# Editing a minibinder against RNA polymerase subunit sigma

Our target was RNA polymerase subunit sigma from Actinomycetes, possibly a single domain of it.

Target sequence: MRAGDPAAFTALYELHYDDVLRYARRRVDEQAARDVAAETFLVVWRRPGQVPGAEPLPWLYAVARKTLGNVLRARAREAALRVRVRTATVAGVPTVRADHADAVVQNAQVAEALRCLSTRDQEVLQLVAWEDLDLAAAAQVVGCSAATFAVRLHRARRRLGRLLDAPPPKPGSAFPLLETEAR

Starting binder: EESLYEELLELLKELKEDIEENKDDSEEDIKAYKKAKKKLEKGGENEELLEDAMSLVYKLIFGDDDEDDED

Predicted structure:
């Protein structure tokens, strides 16, 4: 995108704001998602020369991903300072994401298996399943090569599959979905 | 095939990092990784050895019990 071209900015905003907002809404609450989307397009405004001429959406998702990480870290620091616990243990504002909470309740085994995966595994699965990105685009979002993303994706799928094929764990078993350990 | 060697090297680099990050896979996957790496280093230009290395790398990525292989 050309520097100092408000029409180009407006066109990009109108084309992709909803995509970026939806990306954020799938990962955080509504207010934070709006902040992520707004911040993403502030980056576009400040650095229009960095926007790819063709297929800007994966680049926009990459910026949103960085912004989302900043938002989540800021919230974790704020929650720690308030002696705040996760809502899986206490009813509170960060407890329930409307869409994610419903999915978790309806698919407890899958949701528990997914939570046992590394944050990286969870992200690569989400980019493909939710954003419907091909390998090249998803790799651009995370900042790795397409080959690297393919390895991560397929091995993440293998790890998820093994967790889903394992006998259902009882609480306190060796399976990482121990209700008394990590969440 | 001229870039197959380079692609397999890149895949092995990521597999090493992935295996190290996910300790649950460590021992068996480390042995398979070393075997694949050895095959690739021997093979270089040899098409048969490159195909062997590729097979081992793909097994590390996809697993060897992929039942959907029945097409």
């Amino acid at each position: 995108m050309r520097a100092g071209d408000p029409a180009a900015f407006t066109a990009l905003y109108e084309l992709h704001y909803d995509d970026v907002l939806r990306y954020a809404r799938r990962r955080v609450d509504e207010q934070a998602a709006r902040d992520v989307a707004a911040e993403t397009f502030l980056v576009v405004w400040r650095r229009p020369g960095q926007v790819p001429g063709a297929e800007p959406l994966p680049w926009l998702y990459a910026v949103a991903r960085k912004t989302l990480g900043n938002v989540l870290r800021a919230r974790a620091r704020e929650a720690a300072l308030r002696v705040r616990v996760r809502t899986a243990t206490v009813a509170g504002v960060p407890t329930v994401r409307a869409d994610h909470a419903d999915a978790v309740v309806q698919n407890a085994q899958v949701a528990e298996a997914l939570r046992c995966l590394s944050t990286r595994d969870q992200e690569v699965l989400q980019l493909v399943a939710w954003e419907d990105l091909d390998l090249a685009a998803a790799a651009q979002v995370v900042g790795c090569s397409a080959a690297t993303f393919a390895v991560r994706l397929h091995r993440a799928r293998r790890r998820l599959g093994r967790l889903l094929d394992a006998p259902p764990p009882k609480p306190g078993s060796a399976f990482p979905l121990l209700e008394t350990e990590a969440r | 095939e001229e870039s197959l060697y380079e692609e397999l090297l890149e895949l092995l680099k990521e597999l090493k990092e992935d295996i190290e990050e996910n300790k649950d896979d460590s021992e068996e996957d480390i042995k398979a990784y070393k075997k694949a790496k050895k095959k690739l280093e021997k093979g270089g230009e040899n098409e048969e050895l490159l195909e062997d290395a590729m097979s081992l790398v793909y097994k590390l990525i996809f697993g060897d019990d992929d039942e959907d292989d029945e097409d």

Every structure and binding outcome here was predicted, with no measurement behind it.

## Round 1: E21Y

What E21Y did to predicted binding was strengthen it. Position 21, in the binder's first helix, rested against the target's R120 before and after, but a tyrosine ring probably offered arginine a better surface. The binder's E17 and D29 also gained salt bridges to the target's R120 and R158, while its D25 lost one to R162. This design became the template, the best so far and the base for further edits.

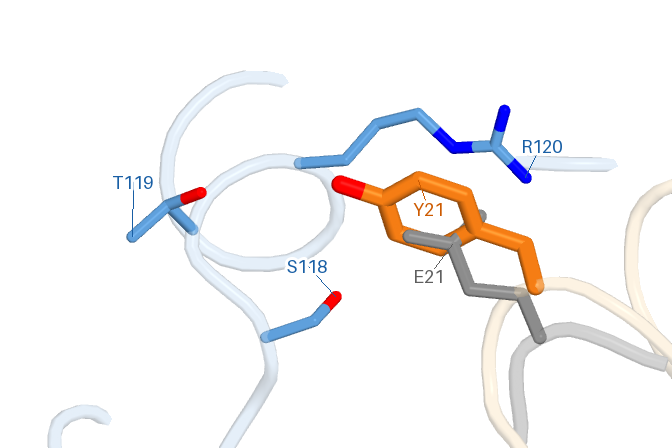
E21Y, with the old side chain gray, the new one orange, and the target's S118, T119 and R120 blue. In every panel, a dashed line is a polar contact in that particular model; only those that persist from model to model count as bonds in the text.

## Round 2: Y21N

With Y21N assessed, the binder was predicted to underperform the template. Asparagine found no lasting partner where tyrosine had met the target's R120, and the binder sat differently. The small amide apparently could not replace the ring, so tyrosine stayed.

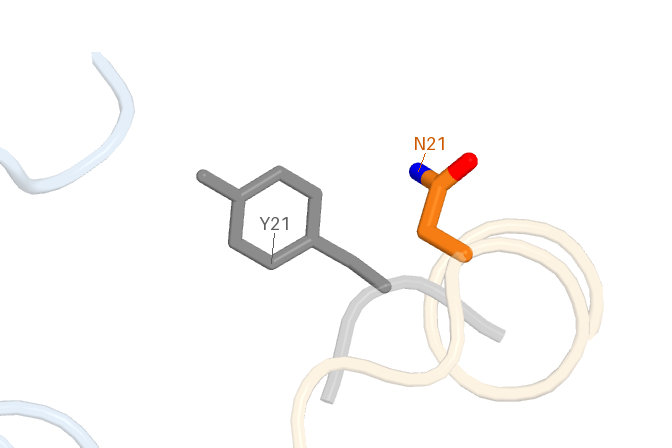
Y21N, with the old binder laid onto the new pose.

## Round 3: E17Q

The E17Q variant was expected to be less able to bind, and was dropped. This first-helix glutamate had bridged to the target's R120 and R152; glutamine only grazed R120, and the binder's D18 lost its own bridge there. Since the two side chains are similar in size, charge was the likely difference.

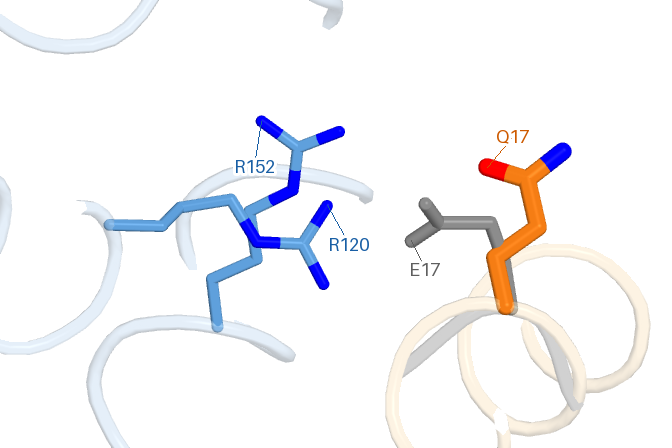
E17Q beside the target's R120 and R152.

## Round 4: D29V

Against this target, D29V was computed to be strongly unfavorable. The aspartate, in the binder's second helix, had paired with the target's R155 and R158; with valine, the binder could not be placed reliably. Losing an acid beside those arginines may have been responsible. The template stood.

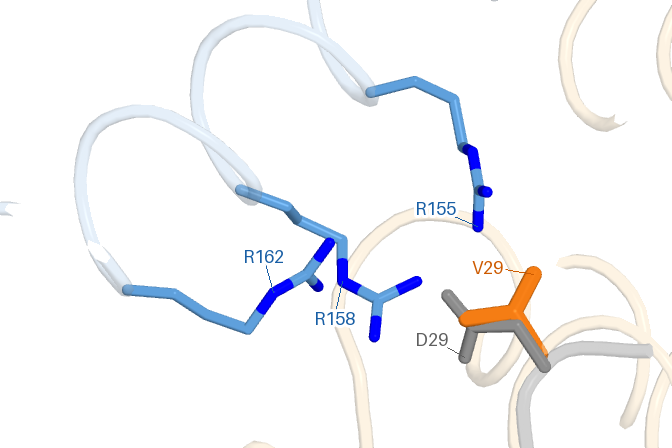
D29V laid onto the earlier pose, with the target's R155, R158 and R162.

## Round 5: I19M

Next came the binder carrying I19M, which outperformed the template in modelled binding. Both isoleucine and methionine only brushed the target's R155 from the first helix, so the contacts did not explain the gain, although the binder shifted on the target. M19 was carried forward.

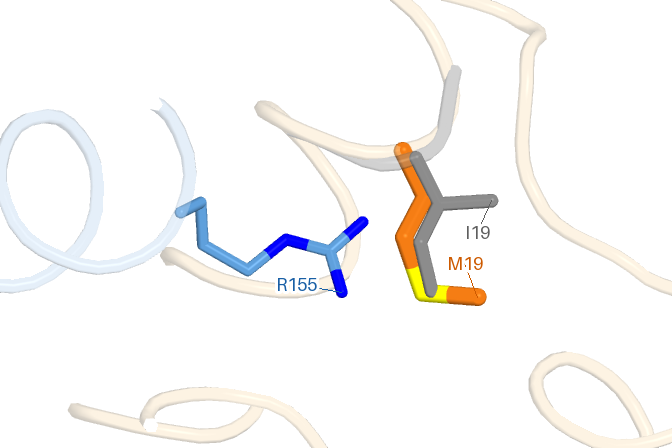
I19M near the target's R155, with the old binder laid onto the new pose.

## Round 6: E14A

What E14A did to computed binding was improve it. This first-helix position gave up a hydrogen bond to the target's T148 but still nestled against T148 and V151. The binder's I61 gained contact with V151, while its D24 and D29 lost bridges to the target's R162 and R158. A small nonpolar group plausibly suited this uncharged patch better, and A14 joined the template.

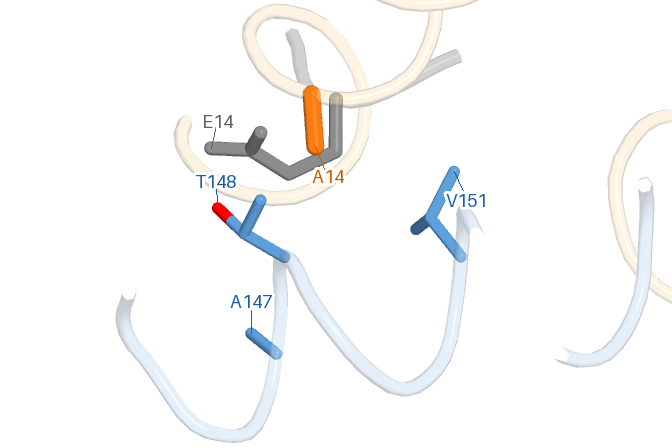
E14A facing the target's A147, T148 and V151.

## Round 7: Y21W

When Y21W was assessed, predicted binding fell below the template's. Tyrosine had touched only the target's R120; tryptophan added a backbone hydrogen bond there and reached V124 and R152. The binder's E17, D18 and N22 made new contacts too, but E17 lost its bridges to R120 and R152, and D18 its bridge to R120. The larger ring seemed to disrupt more than it added, so Y21 remained.

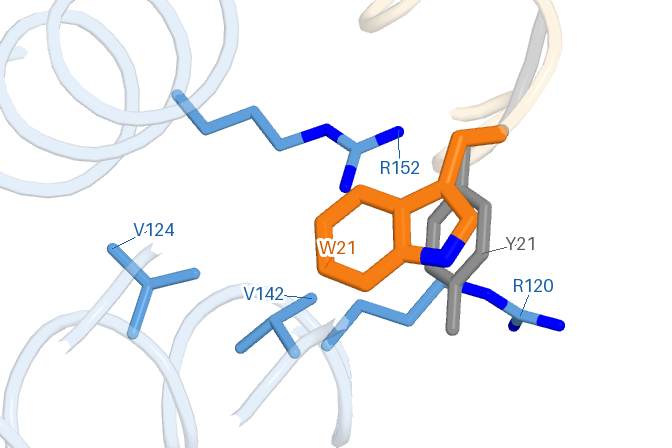
Y21W with the target's R120, V124, V142 and R152, the old binder laid onto the new pose.

## Round 8: I61V

The I61V variant was expected to bind about as well as the template. In the third helix, the shorter valine kept the target's V151 but let go of H154, and the binder's D24 gained a bridge to R162. The lost contact was perhaps minor, or offset. Isoleucine stayed.

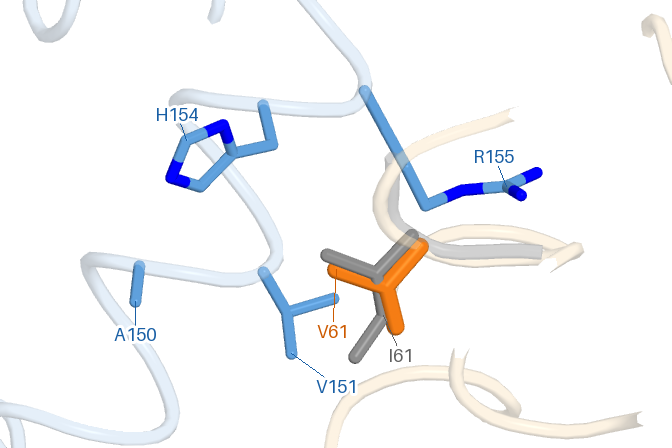
I61V among the target's A150, V151, H154 and R155.

## Round 9: L60V

For this target, L60V had essentially no predicted effect and was not kept. Either residue made backbone hydrogen bonds to the target's R155 and R158, which may explain why the side chain mattered little. The binder's D24 and D29 gained arginine contacts, while its N22 lost a hydrogen bond to the target's S118.

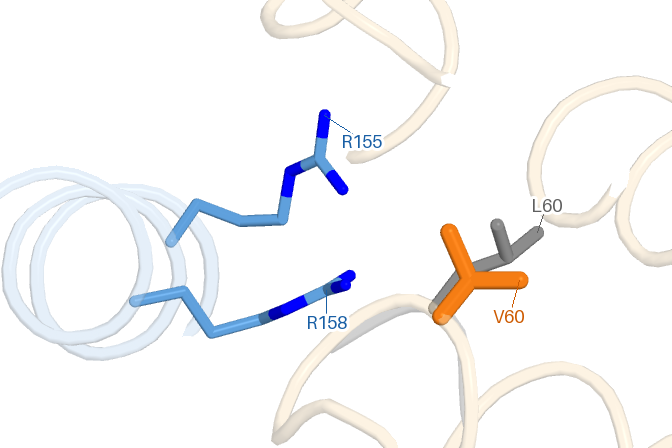
L60V beside the target's R155 and R158.

## Round 10: D66F

Here the binder carried D66F, and it roughly matched the template in modelled binding. Neither residue, out in the fourth helix, held on to the target, so the ring presumably had little to contribute. D66 remained.

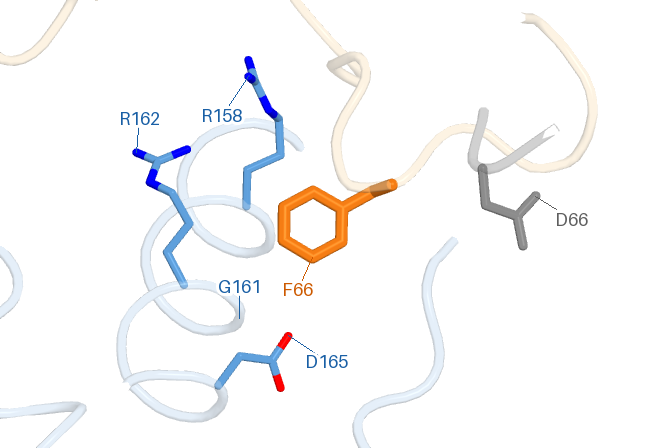
D66F with the target's R158, G161, R162 and D165, the old binder laid onto the new pose.

## Round 11: E17Y

What E17Y did to predicted binding was weaken it. Tyrosine lay against the target's R120 and hydrogen-bonded to it, but glutamate's bridges to R120 and R152 disappeared, as did the one from the binder's D18 to R120. New arginine contacts from the binder's D24 and D29 did not compensate. As with glutamine, missing charge seemed the cause, and E17 stayed.

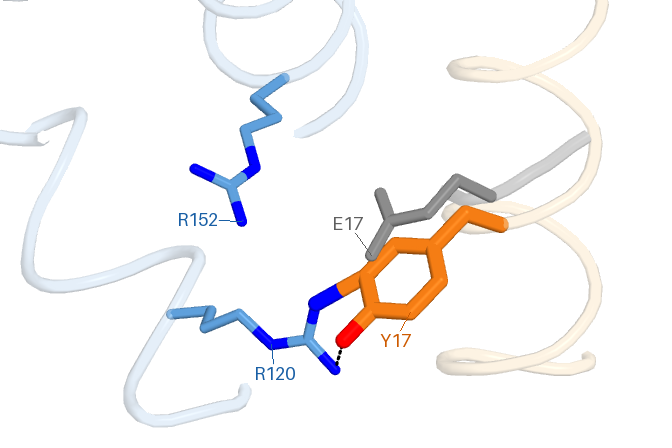
E17Y facing the target's R120 and R152.

## Round 12: D29Y

On assessment of D29Y, the binder was predicted to trail the template. By now D29 had no persistent target contact, whereas tyrosine hydrogen-bonded to the target's R158. The binder's L11 and D24 also gained contacts, but its L60 lost the backbone bond to the target's R155. Together with valine, this suggested that an acid helped here even without a stable bridge. The edit was dropped.

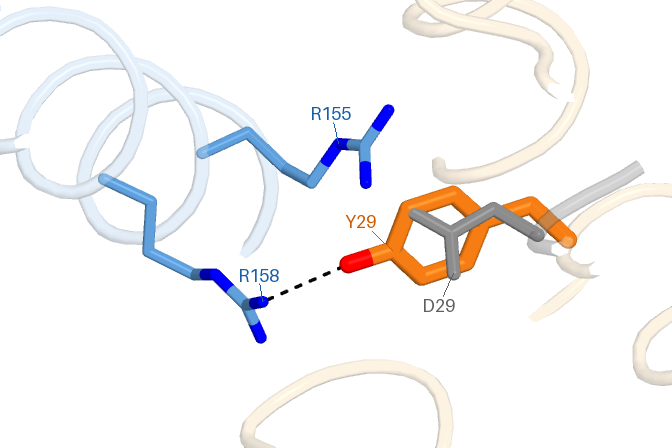
D29Y near the target's R155 and R158.

## Round 13: D24E

The D24E variant was expected to be about equally able to bind, and was not adopted. Lengthening this loop residue removed its bridge to the target's R159. The binder's D18 also parted from R120, while its D29 regained R158. With charge conserved, these pairings may simply have traded off.

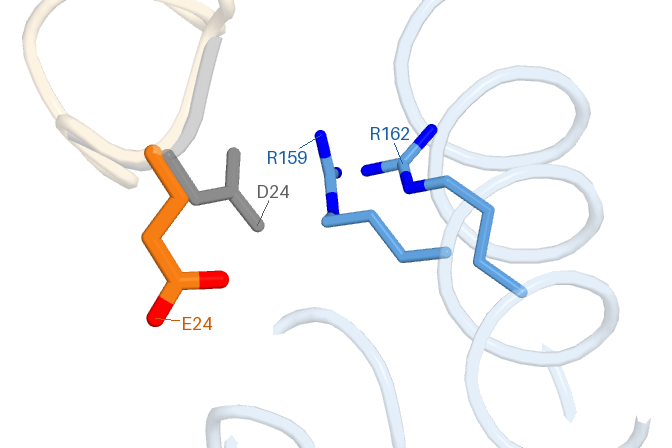
D24E beside the target's R159 and R162.

## Round 14: D66Y

Toward the target, D66Y was computed to be roughly neutral. Like aspartate and phenylalanine, tyrosine found no stable partner, suggesting that this position lay outside the interface. The template was unchanged.

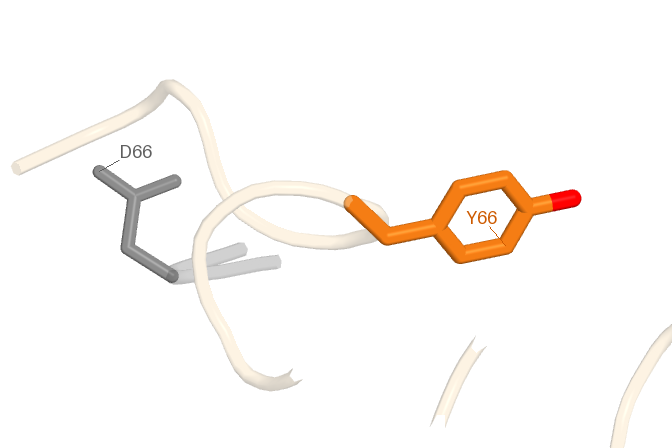
D66Y, with the old binder laid onto the new pose.

## Round 15: A14R

Then came the binder carrying A14R, which fell far short of the template in predicted binding. Alanine had fitted against the target's T148 and V151; with arginine, no dependable binding arrangement emerged. Crowding, repulsion from the arginine-rich target, or both could have been responsible. Alanine stayed.

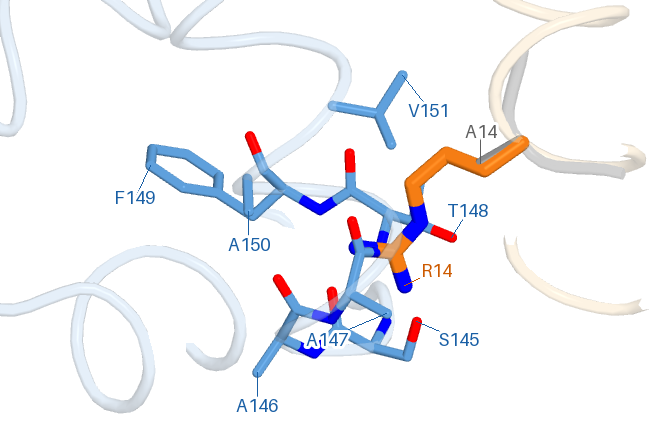
A14R laid onto the earlier pose, with target residues S145 through V151.

## Round 16: F62H

What F62H did to modelled binding was leave it much as it was. Either ring leaned on the target's H154 from the third helix, so histidine seemed an adequate substitute. The binder's D24 and D29 gained bridges to the target's R162 and R158 without evident benefit, and F62 was retained.

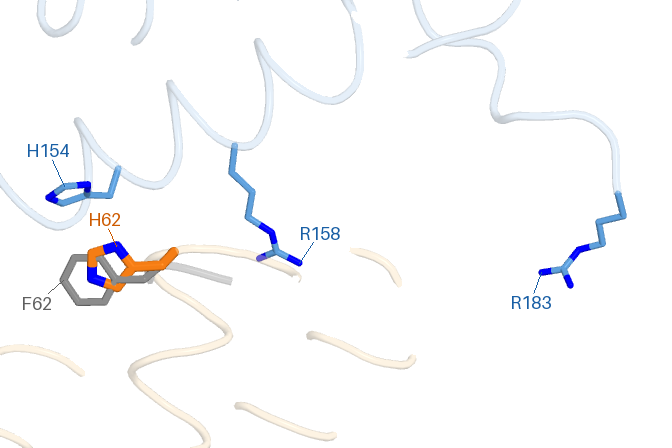
F62H with the target's H154, R158 and R183.

## What this target wanted

The best design carried E14A+I19M+Y21 in place of the original E21, the edits being E21Y, I19M and E14A in order of adoption. It was predicted to bind far better than the start, with a confidently modelled interface.

Final binder: EESLYEELLELLKALKEDMEYNKDDSEEDIKAYKKAKKKLEKGGENEELLEDAMSLVYKLIFGDDDEDDED

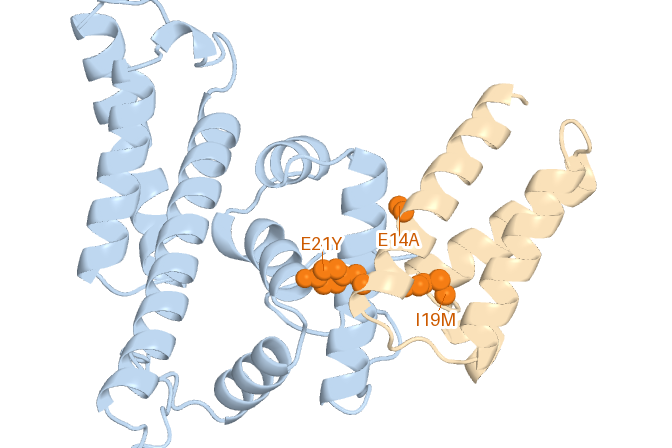
The final complex, with the target pale blue, the binder pale orange and the side chains changed by E14A+I19M+E21Y as orange spheres.

The predictions favored acids facing the target's arginines. The binder's E17 paired with R120 and R152, its D18 with R120, R155 and R159, and its loop residues D24 and D25 with R159 and R155. Aspartate was also preferred at binder position 29.

They favored careful sizing too: alanine at binder position 14 against the target's T148 and V151, tyrosine at 21 against R120, and, for unclear reasons, methionine at 19. The binder's L15, I61 and F62 covered the target around V151 and H154, while its L60 supplied backbone hydrogen bonds. Modest swaps at binder positions 24 and 60 through 62, or rings at 66, changed little.

What the predictions disfavored was removing the binder's charge at 17 or 29, placing arginine at 14, or exchanging Y21 for asparagine or tryptophan. Extra contacts alone did not guarantee better predicted binding.